Student: What is the target, and where is the site?

Tutor: It is a phage tail protein from Pseudoalteromonas rubra, or possibly one domain of it. The site is largely helical, with some strand and loop residues. Every structure and change in binding we discuss is a computer prediction, not an experimental observation.

Student: Here is the target sequence: MKLKKLANLKNVRIEMPIDFELGGVAFKFTALVKLVTQADIDDINKNKTSDPEIVSQLLVGWTGFTDEGEDVPYSQGVKAEMLAFPGIANRLATACLQAQYAVQEKN

The starting binder is this nanobody: QVQLQESGGGLVQPGGSLRLSCAASGDISSFYFMGWYRQSPGKQRELVATIGSFGSTFHVYSVKGRFTISRENAKNAWYLQMNSLKPEDTGVYYCHAVLRYLPGSWGQGTQVTVSS

Modelled complex:
């Protein structure tokens, strides 16, 4: 890597608000999304990567996720359960891709 | 292929308002999100606002509370309502659509000039 400060971008997590309903069930939390390159996005399109696969690659955490008042820590198991529903997978994949273009400096 | 065309730019005084439109032709059934970007002469293109296919929006801090991105699904159109315009908002405004399985698409741009 010729520009060494680019290595710090691998540690960036984009905070992306999630707030939707599916079948009357609410999903509200802050997604932590991995920052990727334009080449990575181009590969997603070229390979016809599915919505669950996009989320598996780009969603790396969350905060503020609750279920009946109880905190839901990020886990691969809970993530996999959500991704089994096409409507959830599509919404999360959309947010993960949108996050790549919404990165900005803090105040 | 999707083709995008911006409109609604112009010359306005500080404090004025403009509404930009982005019209799509072609198949946008697979779109993930759309964004408005702007570019001043000699500067890099910068994000202004985005809207996802399910209506989630994001506005950069410098325009939050002044600009509003929206979508009108029935007309394959997106809008940027720009209120309380400042001279630093001057630039060429572009719409950008990101599609499932397809390369992103850019419009040709519309000039916004905020000057007394």
């Amino acid at each position: 890597m010729k520009l060494k400060k680019l290595a710090n971008l691998k540690n960036v997590r984009i905070e992306m608000p999630i707030d939707f309903e599916l079948g009357g069930v609410a999903f509200k939390f802050t997604a932590l999304v991995k920052l990727v390159t334009q080449a990575d996005i181009d590969d997603i399109n070229k390979n016809k990567t599915s919505d669950p696969e996009i989320v598996s690659q780009l969603l790396v955490g969350w905060t503020g996720f609750t279920d009946e008042g109880e905190d839901v820590p990020y886990s691969q198991g809970v993530k996999a359960e959500m991704l089994a529903f096409p409507g959830i997978a599509n919404r999360l994949a959309t947010a993960c891709l949108q996050a790549q273009y919404a990165v900005q400096e803090k105040n | 292929q999707v083709q995008l065309q911006e409109s609604g730019g112009g010359l306005v005084q500080p404090g004025g308002s403009l509404r930009l439109s982005c019209a799509a032709s072609g198949d946008i059934s697979s779109f993930y999100f759309m964004g408005w970007y702007r570019q001043s002469p000699g500067k890099q293109r910068e994000l202004v606002a985005t809207i996802g296919s399910f209506g989630s929006t994001f506005h950069v801090y410098s325009v939050k509370g002044r600009f509003t991105i929206s979508r009108e699904n029935a007309k394959n159109a997106w809008y940027l309502q720009m209120n309380s315009l400042k001279p630093e908002d001057t630039g060429v405004y572009y719409c950008h659509a990101v599609l499932r399985y397809l390369p992103g698409s850019w419009g040709q741009g519309t000039q916004v000039t905020v000057s007394s």

Residues are numbered sequentially along each chain, not by an antibody scheme. Each variant is compared with the reference, the best design so far. What does F33Y+S56N do?

Tutor: The modelled interaction gets weaker. These mutations add a hydroxyl to a CDR1 ring and put an amide in CDR2. Neither the start nor the variant can be placed reliably on the target, so contacts cannot tell us which mutation matters.

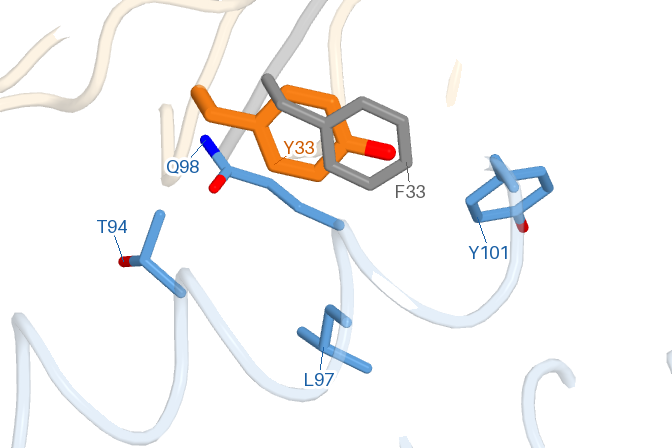
F33Y with target T94, L97, Q98 and Y101, showing the old side chain in gray, the new one in orange and target residues in blue. The close-ups each come from a single predicted structure, whose polar contacts are dashed; the text counts only contacts that most of the models share.

Student: What about Y101F, in the binder's CDR3?

Tutor: The modelled interaction stays about the same. The ring remains and its hydroxyl goes, but the binding position is still uncertain.

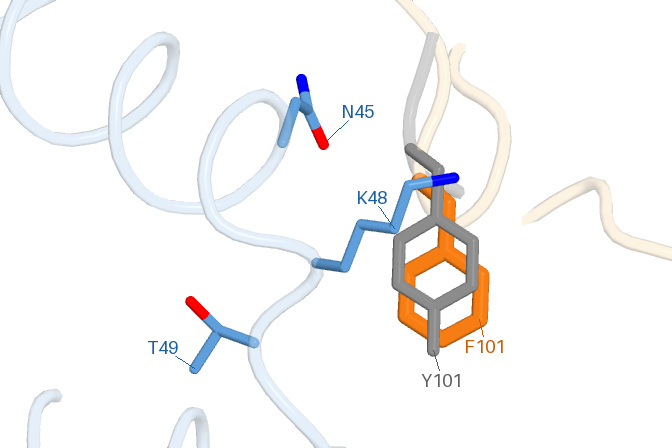
Binder Y101F with target N45, K48 and T49.

Student: And R100L, next door?

Tutor: It weakens the modelled interaction. Arginine's charge or reach may be useful, though there is no dependable pose to confirm that.

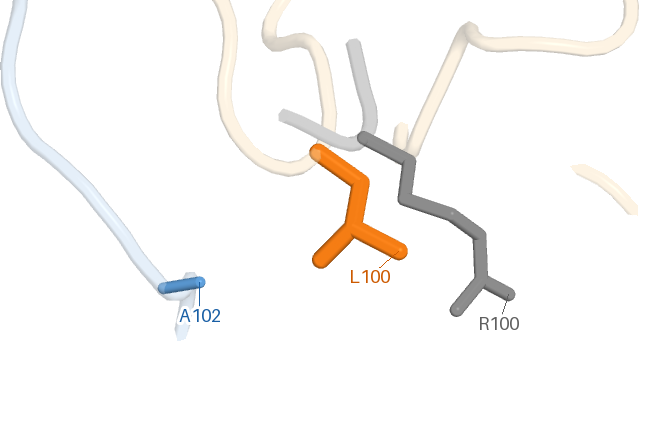
R100L with target A102, the old binder overlaid on the new pose.

Student: How does H59D fare?

Tutor: Predicted binding hardly changes. An acid at this CDR2 position leaves the placement unresolved.

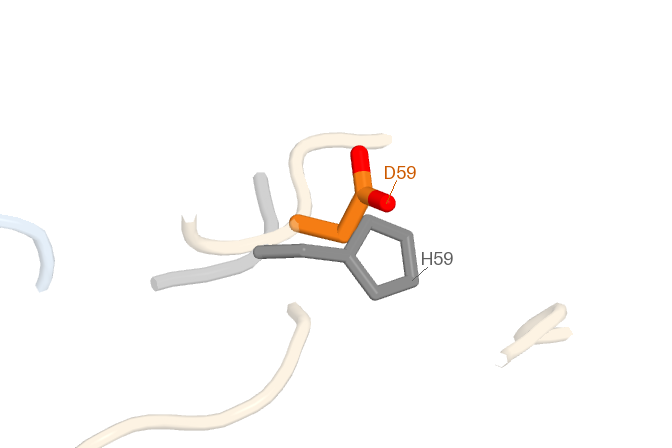
H59D, with no target residue near enough to draw.

Student: What happens with F58G?

Tutor: The modelled interaction holds about level, even with a whole ring removed from CDR2. There are still no trustworthy contacts to interpret.

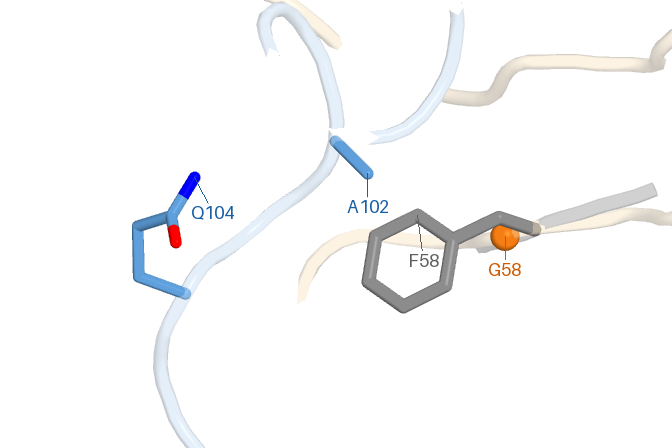
F58G with target A102 and Q104.

Student: And Y32F+M34A, in CDR1?

Tutor: Together they make little difference to predicted binding. One removes a hydroxyl, the other shortens a nonpolar side chain, and the pose stays uncertain.

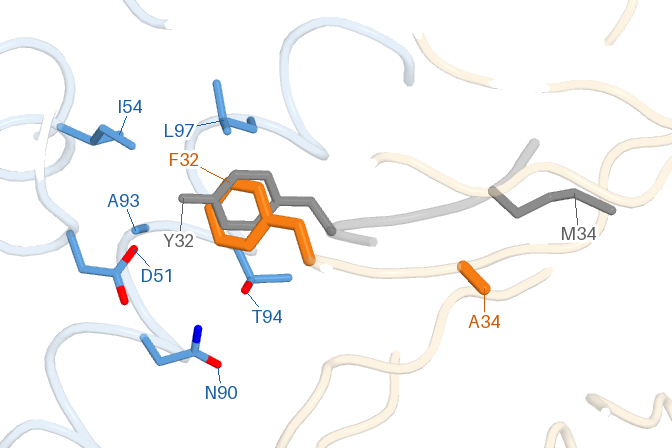
Y32F+M34A with target D51, I54, N90, A93, T94 and L97.

Student: What does F33S do?

Tutor: The modelled interaction gets weaker, again without a reliable pose. Both variants that replace binder F33 fare worse, hinting that a plain aromatic ring suits this position. The start remains the reference.

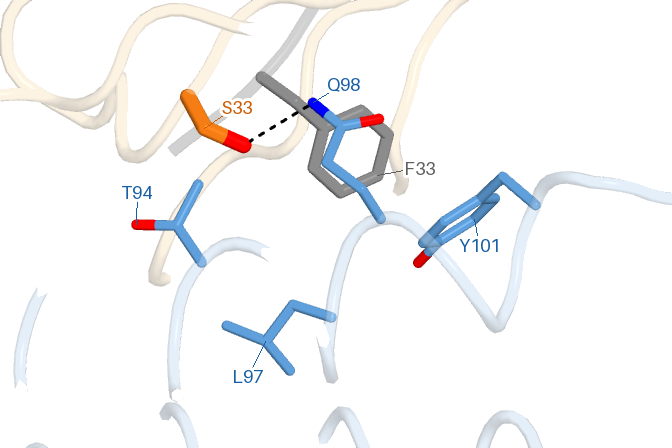
F33S with target T94, L97, Q98 and Y101.

Student: How about Y32F+F58L?

Tutor: The modelled interaction gets stronger, and this variant becomes the reference. A credible pose emerges, with binder F32 against target T94 and L97 on a helix, and binder L58 against target P17 on a strand. Both new side chains are nonpolar and plausibly suit the carbon surfaces they meet. Neither mutation is tested alone, so the credit belongs to the pair.

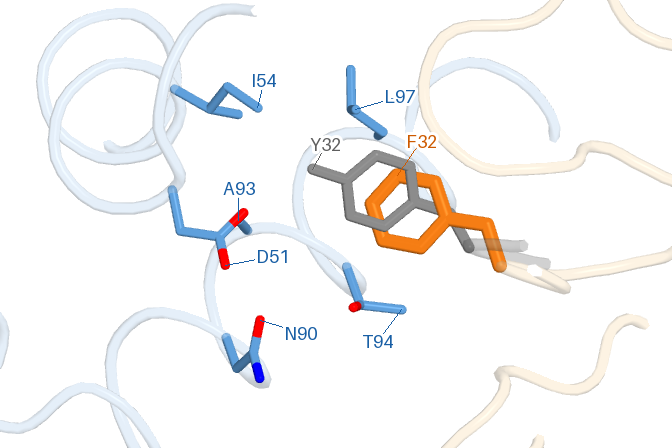
Y32F with target D51, I54, N90, A93, T94 and L97.

Student: What does F32D do to that reference?

Tutor: It strengthens the modelled interaction. The ring lay against target T94 and L97, whereas aspartate gives up L97, still touches T94 and also hydrogen-bonds to it. Binder R100 gains a hydrogen bond to target T94 and contact with L97, and binder Y61 meets target N107. A smaller, polar residue may suit the threonine's hydroxyl while leaving room for the arginine. D32 is carried forward with L58.

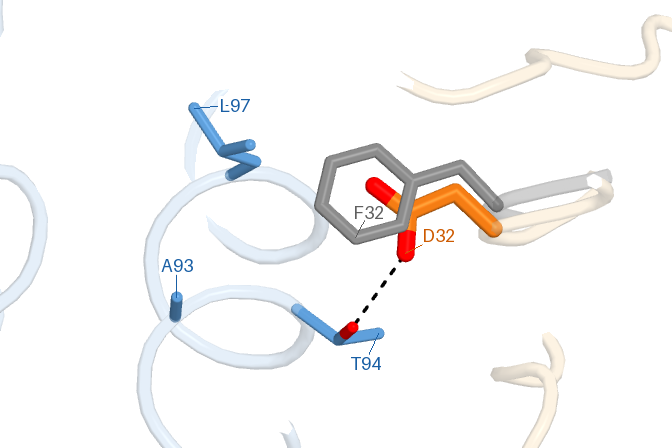
F32D with target A93, T94 and L97.

Student: And Y101L in the binder?

Tutor: The modelled interaction becomes much weaker. In the reference, this tyrosine rests against target I44, N45, K48 and T49 and hydrogen-bonds to the T49 backbone. With leucine, the binder has no reliable placement. A shorter, branched side chain probably cannot cover that patch as a flat ring does.

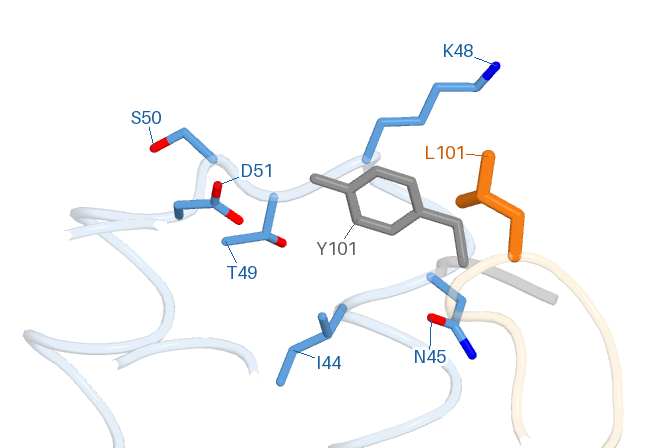
Binder Y101L with target I44, N45, K48, T49, S50 and D51.

Student: What about L102E?

Tutor: Predicted binding is essentially unchanged, so the reference keeps leucine. Either side chain at this CDR3 position only grazes target N45, which may be why a charge is tolerated.

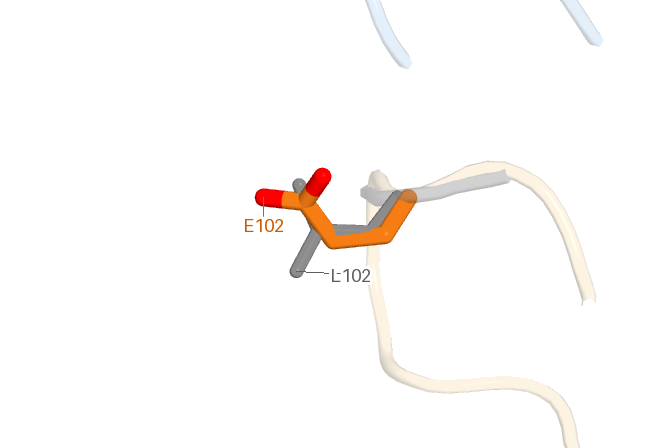
L102E, with no target residue close enough to show.

Student: How does R100E turn out?

Tutor: It makes the modelled interaction far weaker. Binder R100 forms a salt bridge with target D51, hydrogen-bonds to T94 and lies against L97, while the glutamate variant has no dependable pose. Reversing the charge probably turns attraction to D51 into repulsion. The earlier loss with neutral leucine also fits a need for positive charge.

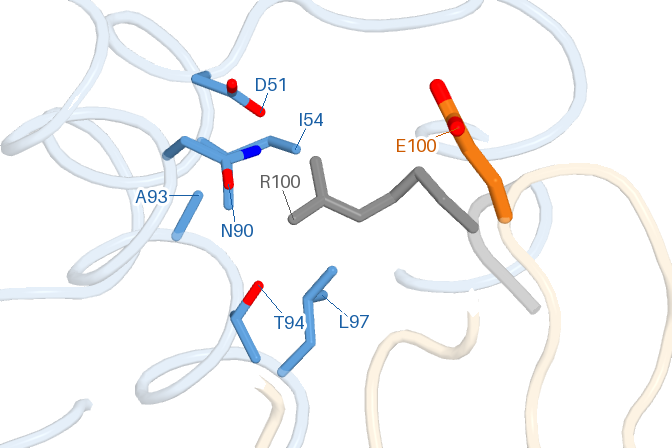
R100E overlaid on the earlier design's pose, with target D51, I54, N90, A93, T94 and L97.

Student: And I51R+Y101D?

Tutor: The modelled interaction weakens sharply, and the pose becomes uncertain. Binder I51, in CDR2, only brushes target Q98, whereas binder Y101 covers the patch around target I44 and T49. Losing the tyrosine is the likelier cause, given Y101L, but I51R may contribute.

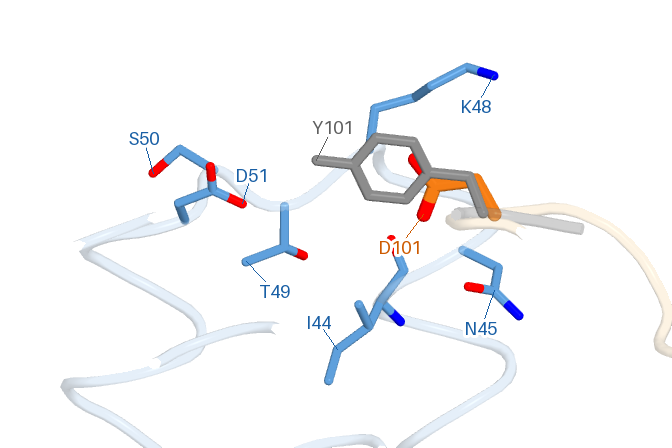
Binder Y101D overlaid on the earlier design's pose, with target I44, N45, K48, T49, S50 and D51.

Student: What does Y101R do?

Tutor: Here too the modelled interaction is much weaker. The tyrosine's packing and backbone hydrogen bond give way to an unresolved pose, although arginine is long and can donate hydrogen bonds. Ring shape seems to matter. Only phenylalanine is tolerated, and that comparison comes from the poorly placed starting design.

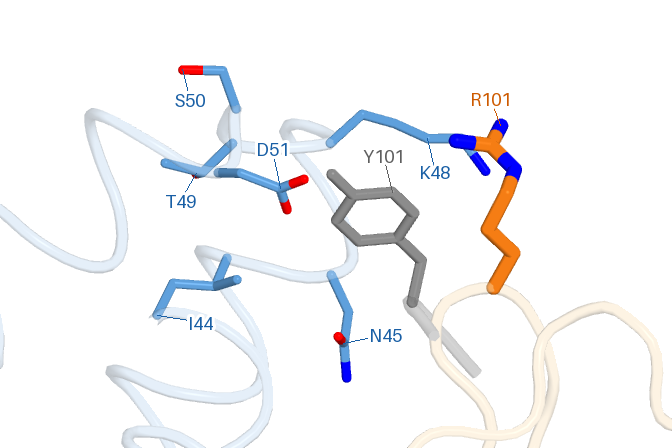
Binder Y101R overlaid on the earlier design's pose, with target I44, N45, K48, T49, S50 and D51.

Student: How about G52F, in CDR2?

Tutor: The modelled interaction gets much stronger, and F52 joins the reference. Glycine scarcely reaches target Q98, but phenylalanine contacts M16, T94, A95 and Q98, apparently filling a space between strand and helix.

The binder also shifts. Its F54 leaves target N90 and gains F20. Its S56 loses a hydrogen bond from its own backbone to target Q98 and gains one to the backbone of target D19. Binder D32 loses its hydrogen bond to target T94, so that bond seems dispensable in this pose.

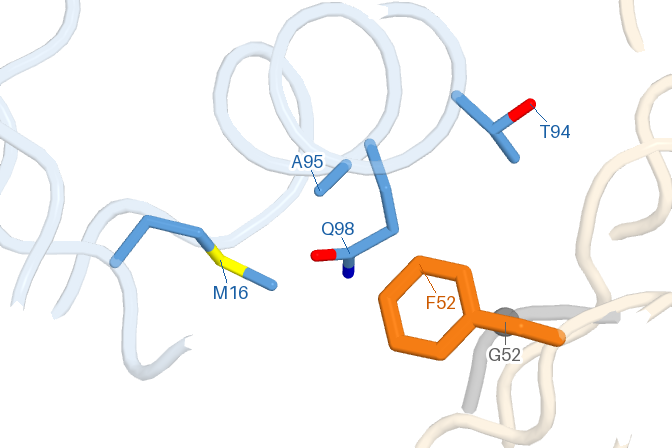
G52F with target M16, T94, A95 and Q98.

Student: And L99I+L102E, in CDR3?

Tutor: The pair strengthens the modelled interaction, and both are kept. Their own contacts do not explain why: binder residue 99 has no persistent target contact before or after, and residue 102 still only skims target N45. Elsewhere, the backbone of binder L47 gains a hydrogen bond to target Q104, and two contacts seen earlier return, binder R100 with target L97 and binder Y101 with target I44. The loop may settle differently. L102E alone is neutral in an earlier reference, but L99I is never tested alone, so neither gets sole credit.

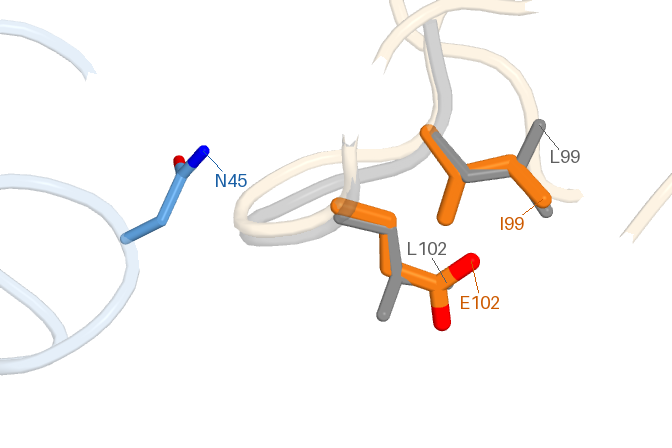
L99I+L102E with target N45.

Student: Which design is best overall?

Tutor: That latest variant, which carries Y32D+G52F+F58L+L99I+L102E. Its modelled interaction is far stronger than the start's, and its interface is predicted with confidence.

Its sequence is: QVQLQESGGGLVQPGGSLRLSCAASGDISSFDFMGWYRQSPGKQRELVATIFSFGSTLHVYSVKGRFTISRENAKNAWYLQMNSLKPEDTGVYYCHAVIRYEPGSWGQGTQVTVSS

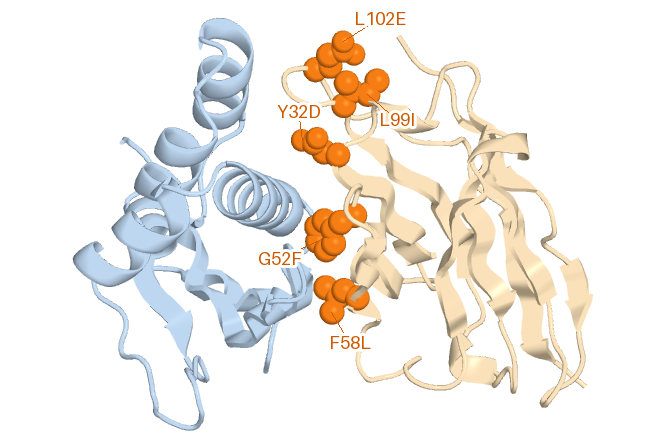
The whole final complex, with the target in pale blue, the binder in pale orange and side chains that differ from the start as orange spheres.

Student: So what does this target want from a binder?

Tutor: In CDR3, the predictions favor arginine at 100, paired with target D51, and tyrosine at 101, covering target I44, N45, K48 and T49. In CDR2, they favor phenylalanine at 52, between target M16 and the helix bearing T94 and Q98. Leucine at 58 fits against target M16 and P17, though its effect is not isolated. In CDR1, they prefer aspartate to phenylalanine at 32, beside target T94, and keep phenylalanine at 33, against target L97, Q98 and Y101.

Other contacts support the predicted interface without being tested individually. Binder Y37 and H96 meet target Y101, binder L47 meets target A102 and Q104, and binder T50 hydrogen-bonds to target Q98. Binder F54 and S56 reach the target's strand at F20 and D19.

The predictions argue against serine at binder position 33, leucine or glutamate at 100, and a nonaromatic side chain at 101. They favor keeping the arginine and those rings while filling the space at 52 with a large nonpolar side chain.